# Changing an antibody Fv against Clostridium RNA polymerase subunit sigma-70

Sigma-70 target: MCAKTELLNYKNYLTEKKILLMELEYYKNDIDSIGTVNYSERVQTSGISDKTANNMFIKDKKLLEIERKINLIDFKINKIKTMLEVLSEDERTVINLLYFSESQLSTTSACMKVGMSRATFYRVKGKALKKLDRFLN

Starting Fv: VH: EVQLVESGGGLVQPDGSLRLSCAVSGYTYIRVYPWNWIRQAPGKGLEWVASVQTDGSTYYNPSVKGRITISRDDSKNTFYLQMNSLRAEDTAVYYCARFNTDLPSSRFDVWGQGTLVTVSS VL: DIQLTQSPSSLSASVGDRVTITCRASQSILNSWADELNWYQQKPGKAPKLLIYAAIMLRSGVPSRFSGSGSGTDFTLTISSLQPEDFATYYCQQSYSTPYTFGQGTKVEIK

Folding the sequences together gives this model.
């Protein structure tokens, strides 16, 4: 995978992490809600049914799976952040404008912001991507 | 289209207590972002008060540490500021804000309209 | 703690003027890949509004007459042609380390 592709994937990694965090919270609340209500009523009467215990095992496995996926996404995000440390100041500025901007910038607008000619802008971009390629399979 | 609405402000006596609420609506859940309280005394600048992170960690401005607690209730999509031992210098408009931590920097990208807390003399 | 000092504290300008506001940090706020410096606009009775993040990045929906520059400790907000709606107070803010801090503000008034 080349550096350009991995940088373009950054936004997708952020979105995937947000979705996984929402799923994690949903399943944590479902487990906590069952435990809170059922256990306070059942402390006076009897133990936990086999269906309740089996549902808790299934939900525990789901939570572990979600947590593994979050850890993998965090690794990918942190790898991108760490790779960016090899860039010079001009290279970081160009990469941030191209890949991490909230709005789409034209090349002309980006060049004006950094005070670069178009030729210099593309040369700095190319140099940055080449440096980052060394850290990718 | 994320919206933040503060409530719970008002007049309180010195050394009193107050709890502010920030209800979050739109297409987001409060666990996805860090959330913050920022205050502004009348005619003064902005002062960061407290933050709650996605993992539940909390951070406080030293000026309020020990008197103020930030918390969140993910099931209600709401977070809170519990203020105790209130002083006249705590009189301010209190804003809640979303802390966007996406690259390249962290920024307060969504704000509520604020709620006024007045600590009477 | 990181102190942010804005200059000037206030200014008077006419519509169409180029306005420049500076912010100086007491230490570098450049992280491994960007400056943790943001600019906000606040009108009386309203919440602050994010204009610029990472020193140079324009927030979506903010007019292109606003621009940010600088790195490390010295930062500048520029309004290339002041409009009537731009009369407000402007704050810089750092997200490099807690406690997060704001500059004291720069009030831009009509001349």
């Amino acid at each position: 995978m080349c550096a350009k592709t991995e940088l373009l994937n950054y936004k997708n990694y952020l979105t995937e992490k947000k979705i996984l965090l929402m799923e994690l919270e949903y399943y944590k609340n479902d487990i906590d809600s069952i435990g809170t209500v059922n256990y306070s009523e059942r402390v006076q009467t009897s133990g936990i049914s086999d269906k309740t215990a089996n549902n808790m095992f299934i939900k525990d496995k789901k939570l572990l799976e979600i947590e593994r996926k979050i850890n993998l996404i965090d690794f990918k995000i942190n790898k991108i952040k760490t790779m960016l440390e090899v860039l010079s100041e001009d290279e970081r500025t160009v990469i941030n404008l191209l890949y991490f901007s909230e709005s789409q910038l034209s090349t002309t607008s980006a060049c004006m912001k950094v005070g670069m000619s178009r030729a210099t802008f593309y040369r700095v971009k190319g140099k940055a991507l080449k440096k980052l390629d060394r850290f990718l399979n | 289209e994320v919206q933040l609405v503060e409530s719970g402000g008002g007049l309180v006596q010195p050394d009193g207590s107050l709890r502010l609420s920030c209800a979050v609506s739109g297409y987001t859940y409060i666990r996805v972002y860090p959330w913050n309280w920022i205050r502004q005394a009348p005619g003064k600048g902005l002062e960061w008060v407290a933050s709650v992170q996605t993992d539940g960690s909390t951070y406080y401005n030293p000026s309020v540490k020990g008197r103020i607690t930030i918390s969140r209730d993910d099931s209600k999509n709401t977070f809170y500021l519990q203020m105790n031992s209130l002083r006249a210098e705590d009189t301010a408009v209190y804003y809640c804000a979303r802390f966007n931590t996406d690259l390249p920097s962290s920024r307060f990208d969504v704000w509520g309209q604020g709620t006024l807390v007045t600590v009477s003399s | 703690d990181i102190q942010l000092t804005q200059s000037p504290s206030s200014l008077s300008a006419s519509v169409g003027d180029r306005v420049t506001i500076t912010c100086r940090a007491s230490q570098s706020i450049l992280n491994s890949w960007a400056d943790e410096l943001n600019w906000y606009q606040q009108k009386p009775g309203k919440a602050p509004k994010l204009l610029i993040y990472a020193a140079i990045m324009l927030r979506s929906g903010v007019p292109s007459r606003f621009s940010g520059s600088g790195s490390g400790t010295d930062f500048t907000l520029t309004i290339s042609s002041l409009q009537p709606e731009d009369f407000a107070t402007y704050y810089c803010q750092q997200s490099y380390s807690t406690p997060y801090t704001f500059g004291q503000g720069t009030k831009v008034e009509i001349k």

The site was mostly helical, with a loop at F100 to S103. The heavy chain (HC) placed its third hypervariable loop, CDR-H3, against target Y10, L14, K81, N96 and F100. The light chain (LC) covered target residues from L84 to L97 and reached E102.

Binder residues carry an HC or LC prefix, and numbering is sequential along each chain. All structures and binding outcomes were computed, and none was checked by experiment.

## HC D102N/L103S

Where HC D102N/L103S was made, predicted affinity fell sharply. Originally, HC D102 lay against target L14, while HC L103 nestled among target Y10, K81 and F100 and made a backbone hydrogen bond to Y10. The mutant could not be placed reliably on the target. Serine probably offered too little nonpolar surface, although the two changes were not separated. The starting design was kept.

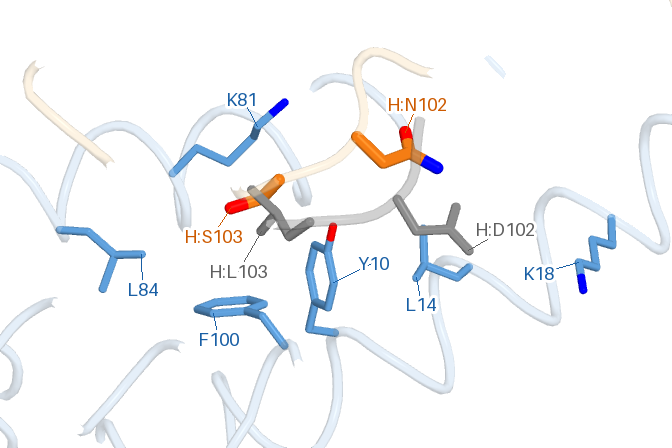
HC D102N/L103S near target Y10, L14, K81 and F100, with old side chains gray, new ones orange and target residues blue. In every panel, a dashed line is a polar contact in that particular model; the text follows the consensus of the predictions, so the two can differ.

## LC W33Y

LC W33Y appeared beneficial to predicted binding. The tryptophan in CDR-L1 had rested on target L84. Tyrosine leaned on target K81 instead and preserved the backbone hydrogen bond to target N96. The smaller ring may have fitted better beside the lysine's hydrocarbon stem. This mutant became the best design so far.

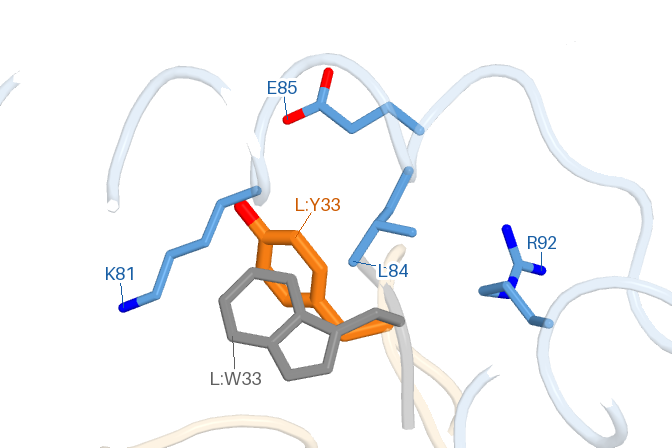
LC W33Y near target K81, L84, E85 and R92.

## HC T101W / LC Y53K

In the HC T101W / LC Y53K mutant, modelled binding was far weaker than in the best design so far. HC T101 had only grazed target K81, whereas the framework residue LC Y53 had pressed against target E102 and hydrogen-bonded to its backbone. No dependable arrangement emerged for the mutant. Either the lost tyrosine contacts or the added bulk in CDR-H3 could have been responsible, and both changes were dropped.

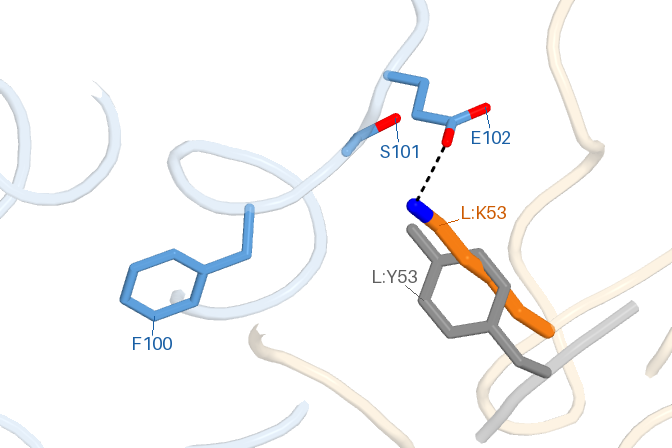
LC Y53K beside target F100, S101 and E102.

## HC T101Q / LC S32A

Where HC T101Q / LC S32A was made, predicted affinity climbed. HC Q101, like the threonine, merely brushed target K81. LC A32 kept the backbone hydrogen bond to target R92 but gave up serine's contact with target E85. Its neighbour LC Y33 now packed against E85 and hydrogen-bonded to it. Removing the serine hydroxyl may have freed the glutamate to meet the tyrosine, but neither change was tested alone. Both were carried forward with LC W33Y.

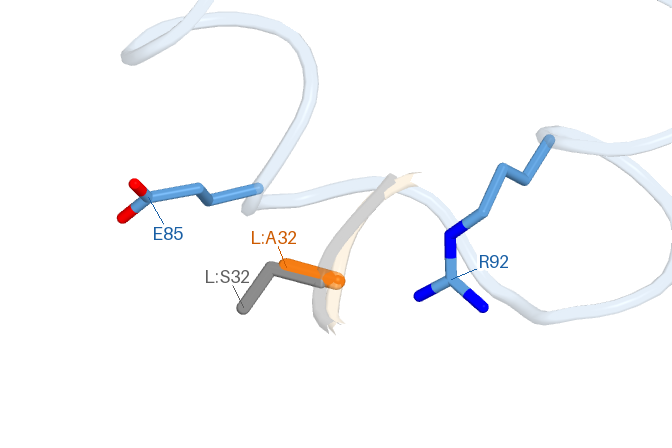
LC S32A beside target E85 and R92.

## LC Y53R

LC Y53R appeared severely detrimental to predicted binding and was discarded. Arginine could in principle pair with target E102, yet the mutant had no convincing placement. Opposite charge was apparently no substitute for a ring lying against the glutamate and a hydrogen bond to its backbone.

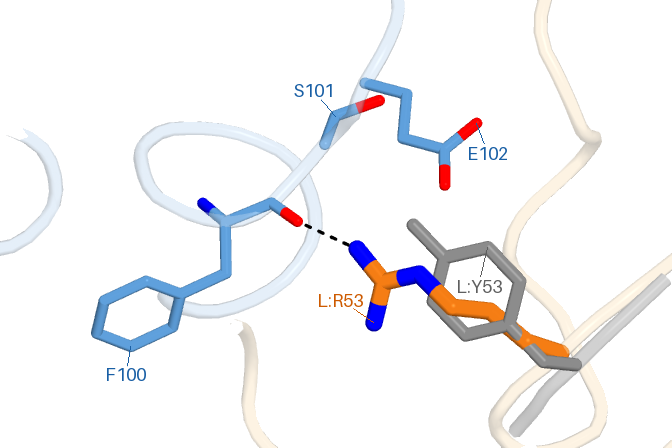
LC Y53R beside target F100, S101 and E102.

## HC P104S

In the HC P104S mutant, computed binding was much weaker than in the best design so far. The proline had rested against target N96, and with serine the geometry of the complex became uncertain. Because proline restricts the backbone, it may also have held CDR-H3 in shape. It was retained.

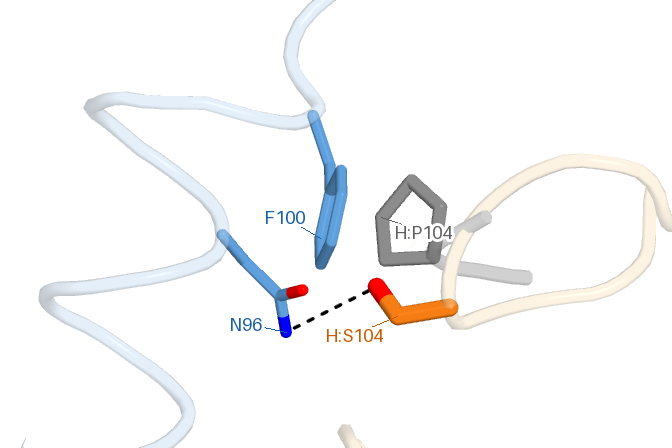
HC P104S near target N96 and F100.

## HC Y29F/D102N

Where HC Y29F/D102N was made, expected affinity dropped steeply. In the best design so far, HC Y29 in CDR-H1 touched target L21 and E25 and hydrogen-bonded to target K28. Phenylalanine lacked the hydroxyl for such a bond, while asparagine removed the charge of HC D102 beside target L14. The mutant's contacts could not be modelled reliably, nor the loss assigned to one change. Neither was kept.

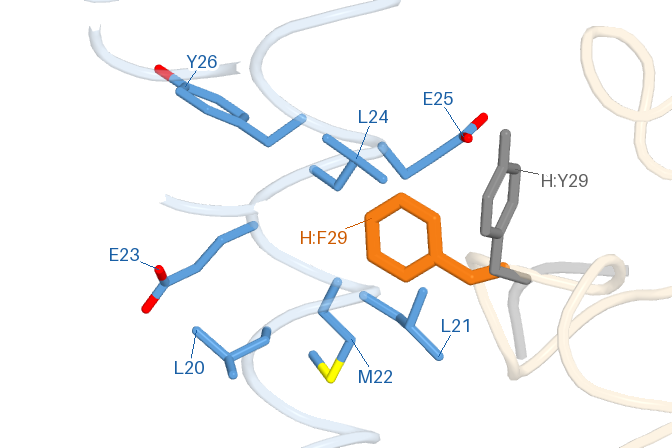
HC Y29F, laid onto the earlier design's pose, near target L21, M22 and E25.

## HC D102I/L103Y

HC D102I/L103Y appeared detrimental to predicted binding. HC I102 still touched target L14. HC Y103 kept the leucine's contacts with target Y10, L84 and F100 and added packing and a hydrogen bond with target N96, but lost target K81. LC Y33 also lost a contact it had by then acquired with target L84. The larger ring may have disturbed packing shared by the two chains, though the isoleucine could also have contributed. The pair was set aside.

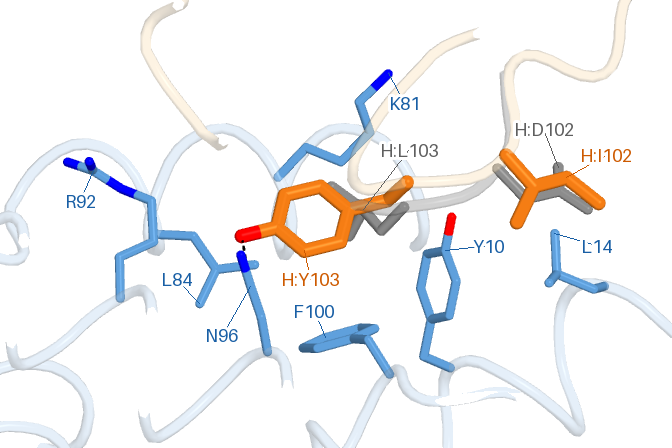
HC D102I/L103Y among target Y10, L14, K81, L84, N96 and F100.

## LC Y53D

In the LC Y53D mutant, predicted binding was far weaker than in the best design so far. Aspartate made no stable contact with the target, and the salt bridge between HC R107 and target E102 disappeared. HC Y29 shifted its packing from target E25 to K28, and HC Q101 gained a backbone hydrogen bond to target K81. Since both charges had fared poorly here, loss of the tyrosine was the likeliest common cause, perhaps compounded by repulsion from E102. Tyrosine stayed.

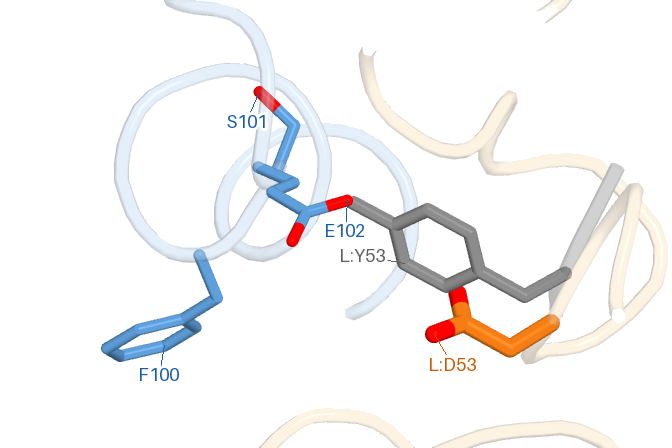
LC Y53D beside target F100, S101 and E102.

## HC Q101Y/L103W

Where HC Q101Y/L103W was made, modelled affinity plunged. HC Q101 had skimmed target K81, and HC L103 had sat among target Y10, K81, L84 and F100. Two large aromatic groups may have overcrowded this patch, but there was no trustworthy structure to show it. Both changes were rejected.

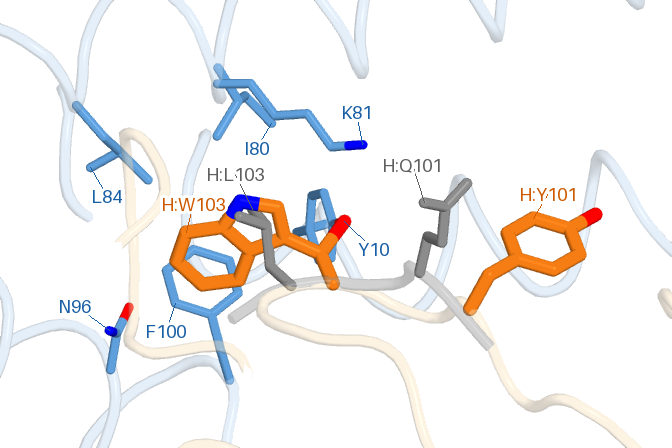
HC Q101Y/L103W near target Y10, K81, L84 and F100.

## HC D102E/P104F

HC D102E/P104F appeared highly detrimental to computed binding and was not adopted. It lengthened the acid beside target L14 and put a bulky ring in place of the proline at target N96. The resulting complex was poorly defined. Proline loss was a plausible cause, given HC P104S, but the glutamate's share was unknown.

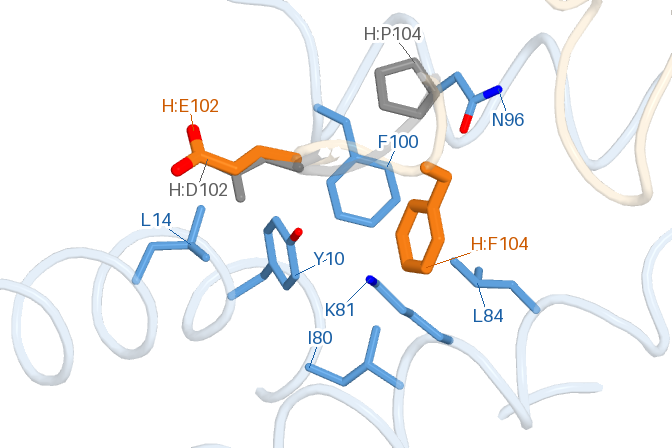
HC D102E/P104F, laid onto the earlier design's pose, near target L14, N96 and F100.

## HC L103Y/P104I

In the HC L103Y/P104I mutant, expected binding was much weaker than in the best design so far. Both side chains facing the patch around target Y10, N96 and F100 grew, and no credible binding arrangement was found. Crowding, an altered loop shape or both could have explained this. Neither change was retained.

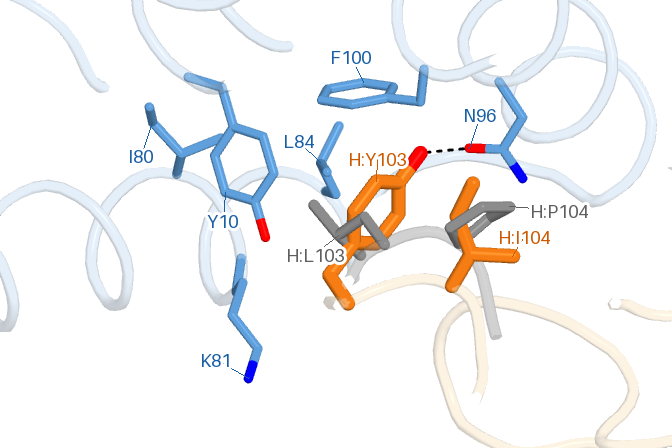
HC L103Y/P104I near target Y10, L84, N96 and F100.

## HC L103V

Where HC L103V was made, predicted affinity fell a long way. Yet valine kept the backbone hydrogen bond to target Y10 and touched the same four target residues, and LC Y53 gained a hydrogen bond to the backbone of target F100. The contacts did not explain the loss, although the shorter side chain may have filled the space less snugly. Leucine remained.

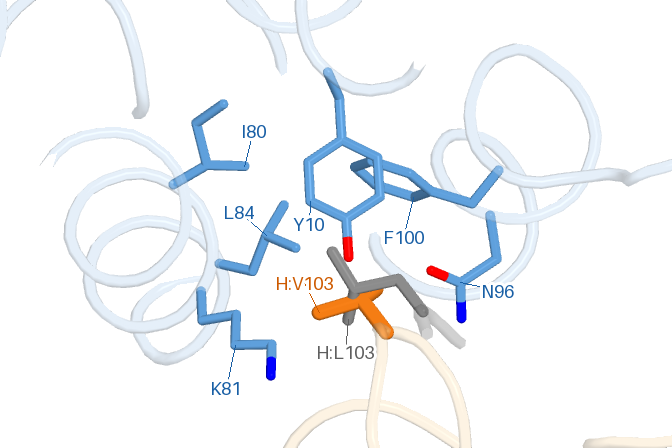
HC L103V among target Y10, K81, L84 and F100.

## HC P104A

HC P104A appeared strongly detrimental to modelled binding and was discarded. With alanine replacing the proline at target N96, the Fv again lacked a reliable placement. A small nonpolar residue thus fared much like polar serine, suggesting that proline's ring itself mattered.

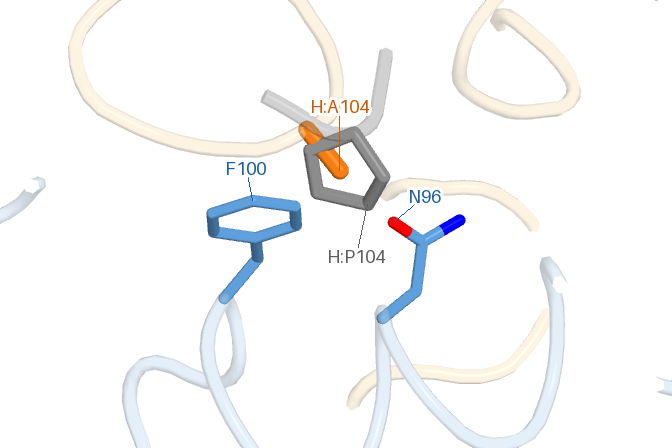
HC P104A near target N96 and F100.

## HC T101Q / LC S32A/W33Y

The best design overall combined these three changes. Its predicted binding was far better than that of the starting Fv, with moderate confidence in the modelled interface.

Final Fv: VH: EVQLVESGGGLVQPDGSLRLSCAVSGYTYIRVYPWNWIRQAPGKGLEWVASVQTDGSTYYNPSVKGRITISRDDSKNTFYLQMNSLRAEDTAVYYCARFNQDLPSSRFDVWGQGTLVTVSS VL: DIQLTQSPSSLSASVGDRVTITCRASQSILNAYADELNWYQQKPGKAPKLLIYAAIMLRSGVPSRFSGSGSGTDFTLTISSLQPEDFATYYCQQSYSTPYTFGQGTKVEIK

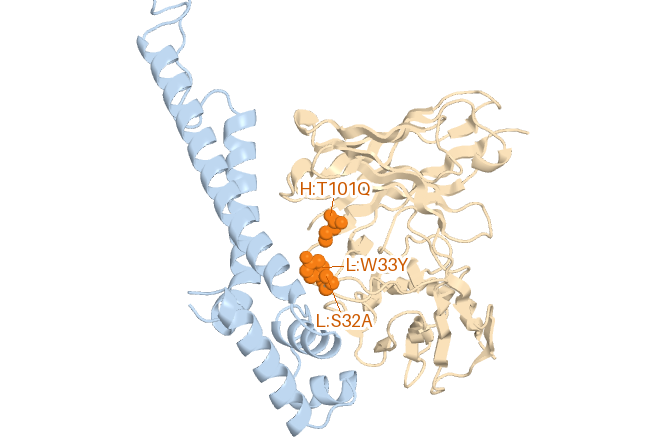
The final complex, with the target pale blue, the binder pale orange and HC T101Q / LC S32A/W33Y as orange spheres.

The predictions favored a leucine, HC L103, in the patch formed by target Y10, K81, L84 and F100, followed by a rigid HC P104 against target N96. At target E102 they favored an aromatic hydrogen-bond donor, LC Y53, alongside the salt bridge from HC R107. Near target K81, L84 and E85 they preferred LC Y33 to tryptophan, with a further gain from LC A32 and HC Q101 together. HC Y29 and HC D102 were changed only in pairs, so their individual requirements remained open. The changes predicted to be worth avoiding were a charge in place of LC Y53, replacement of HC P104 and shortening of HC L103, as well as aromatic replacements for that leucine, judging from paired changes only.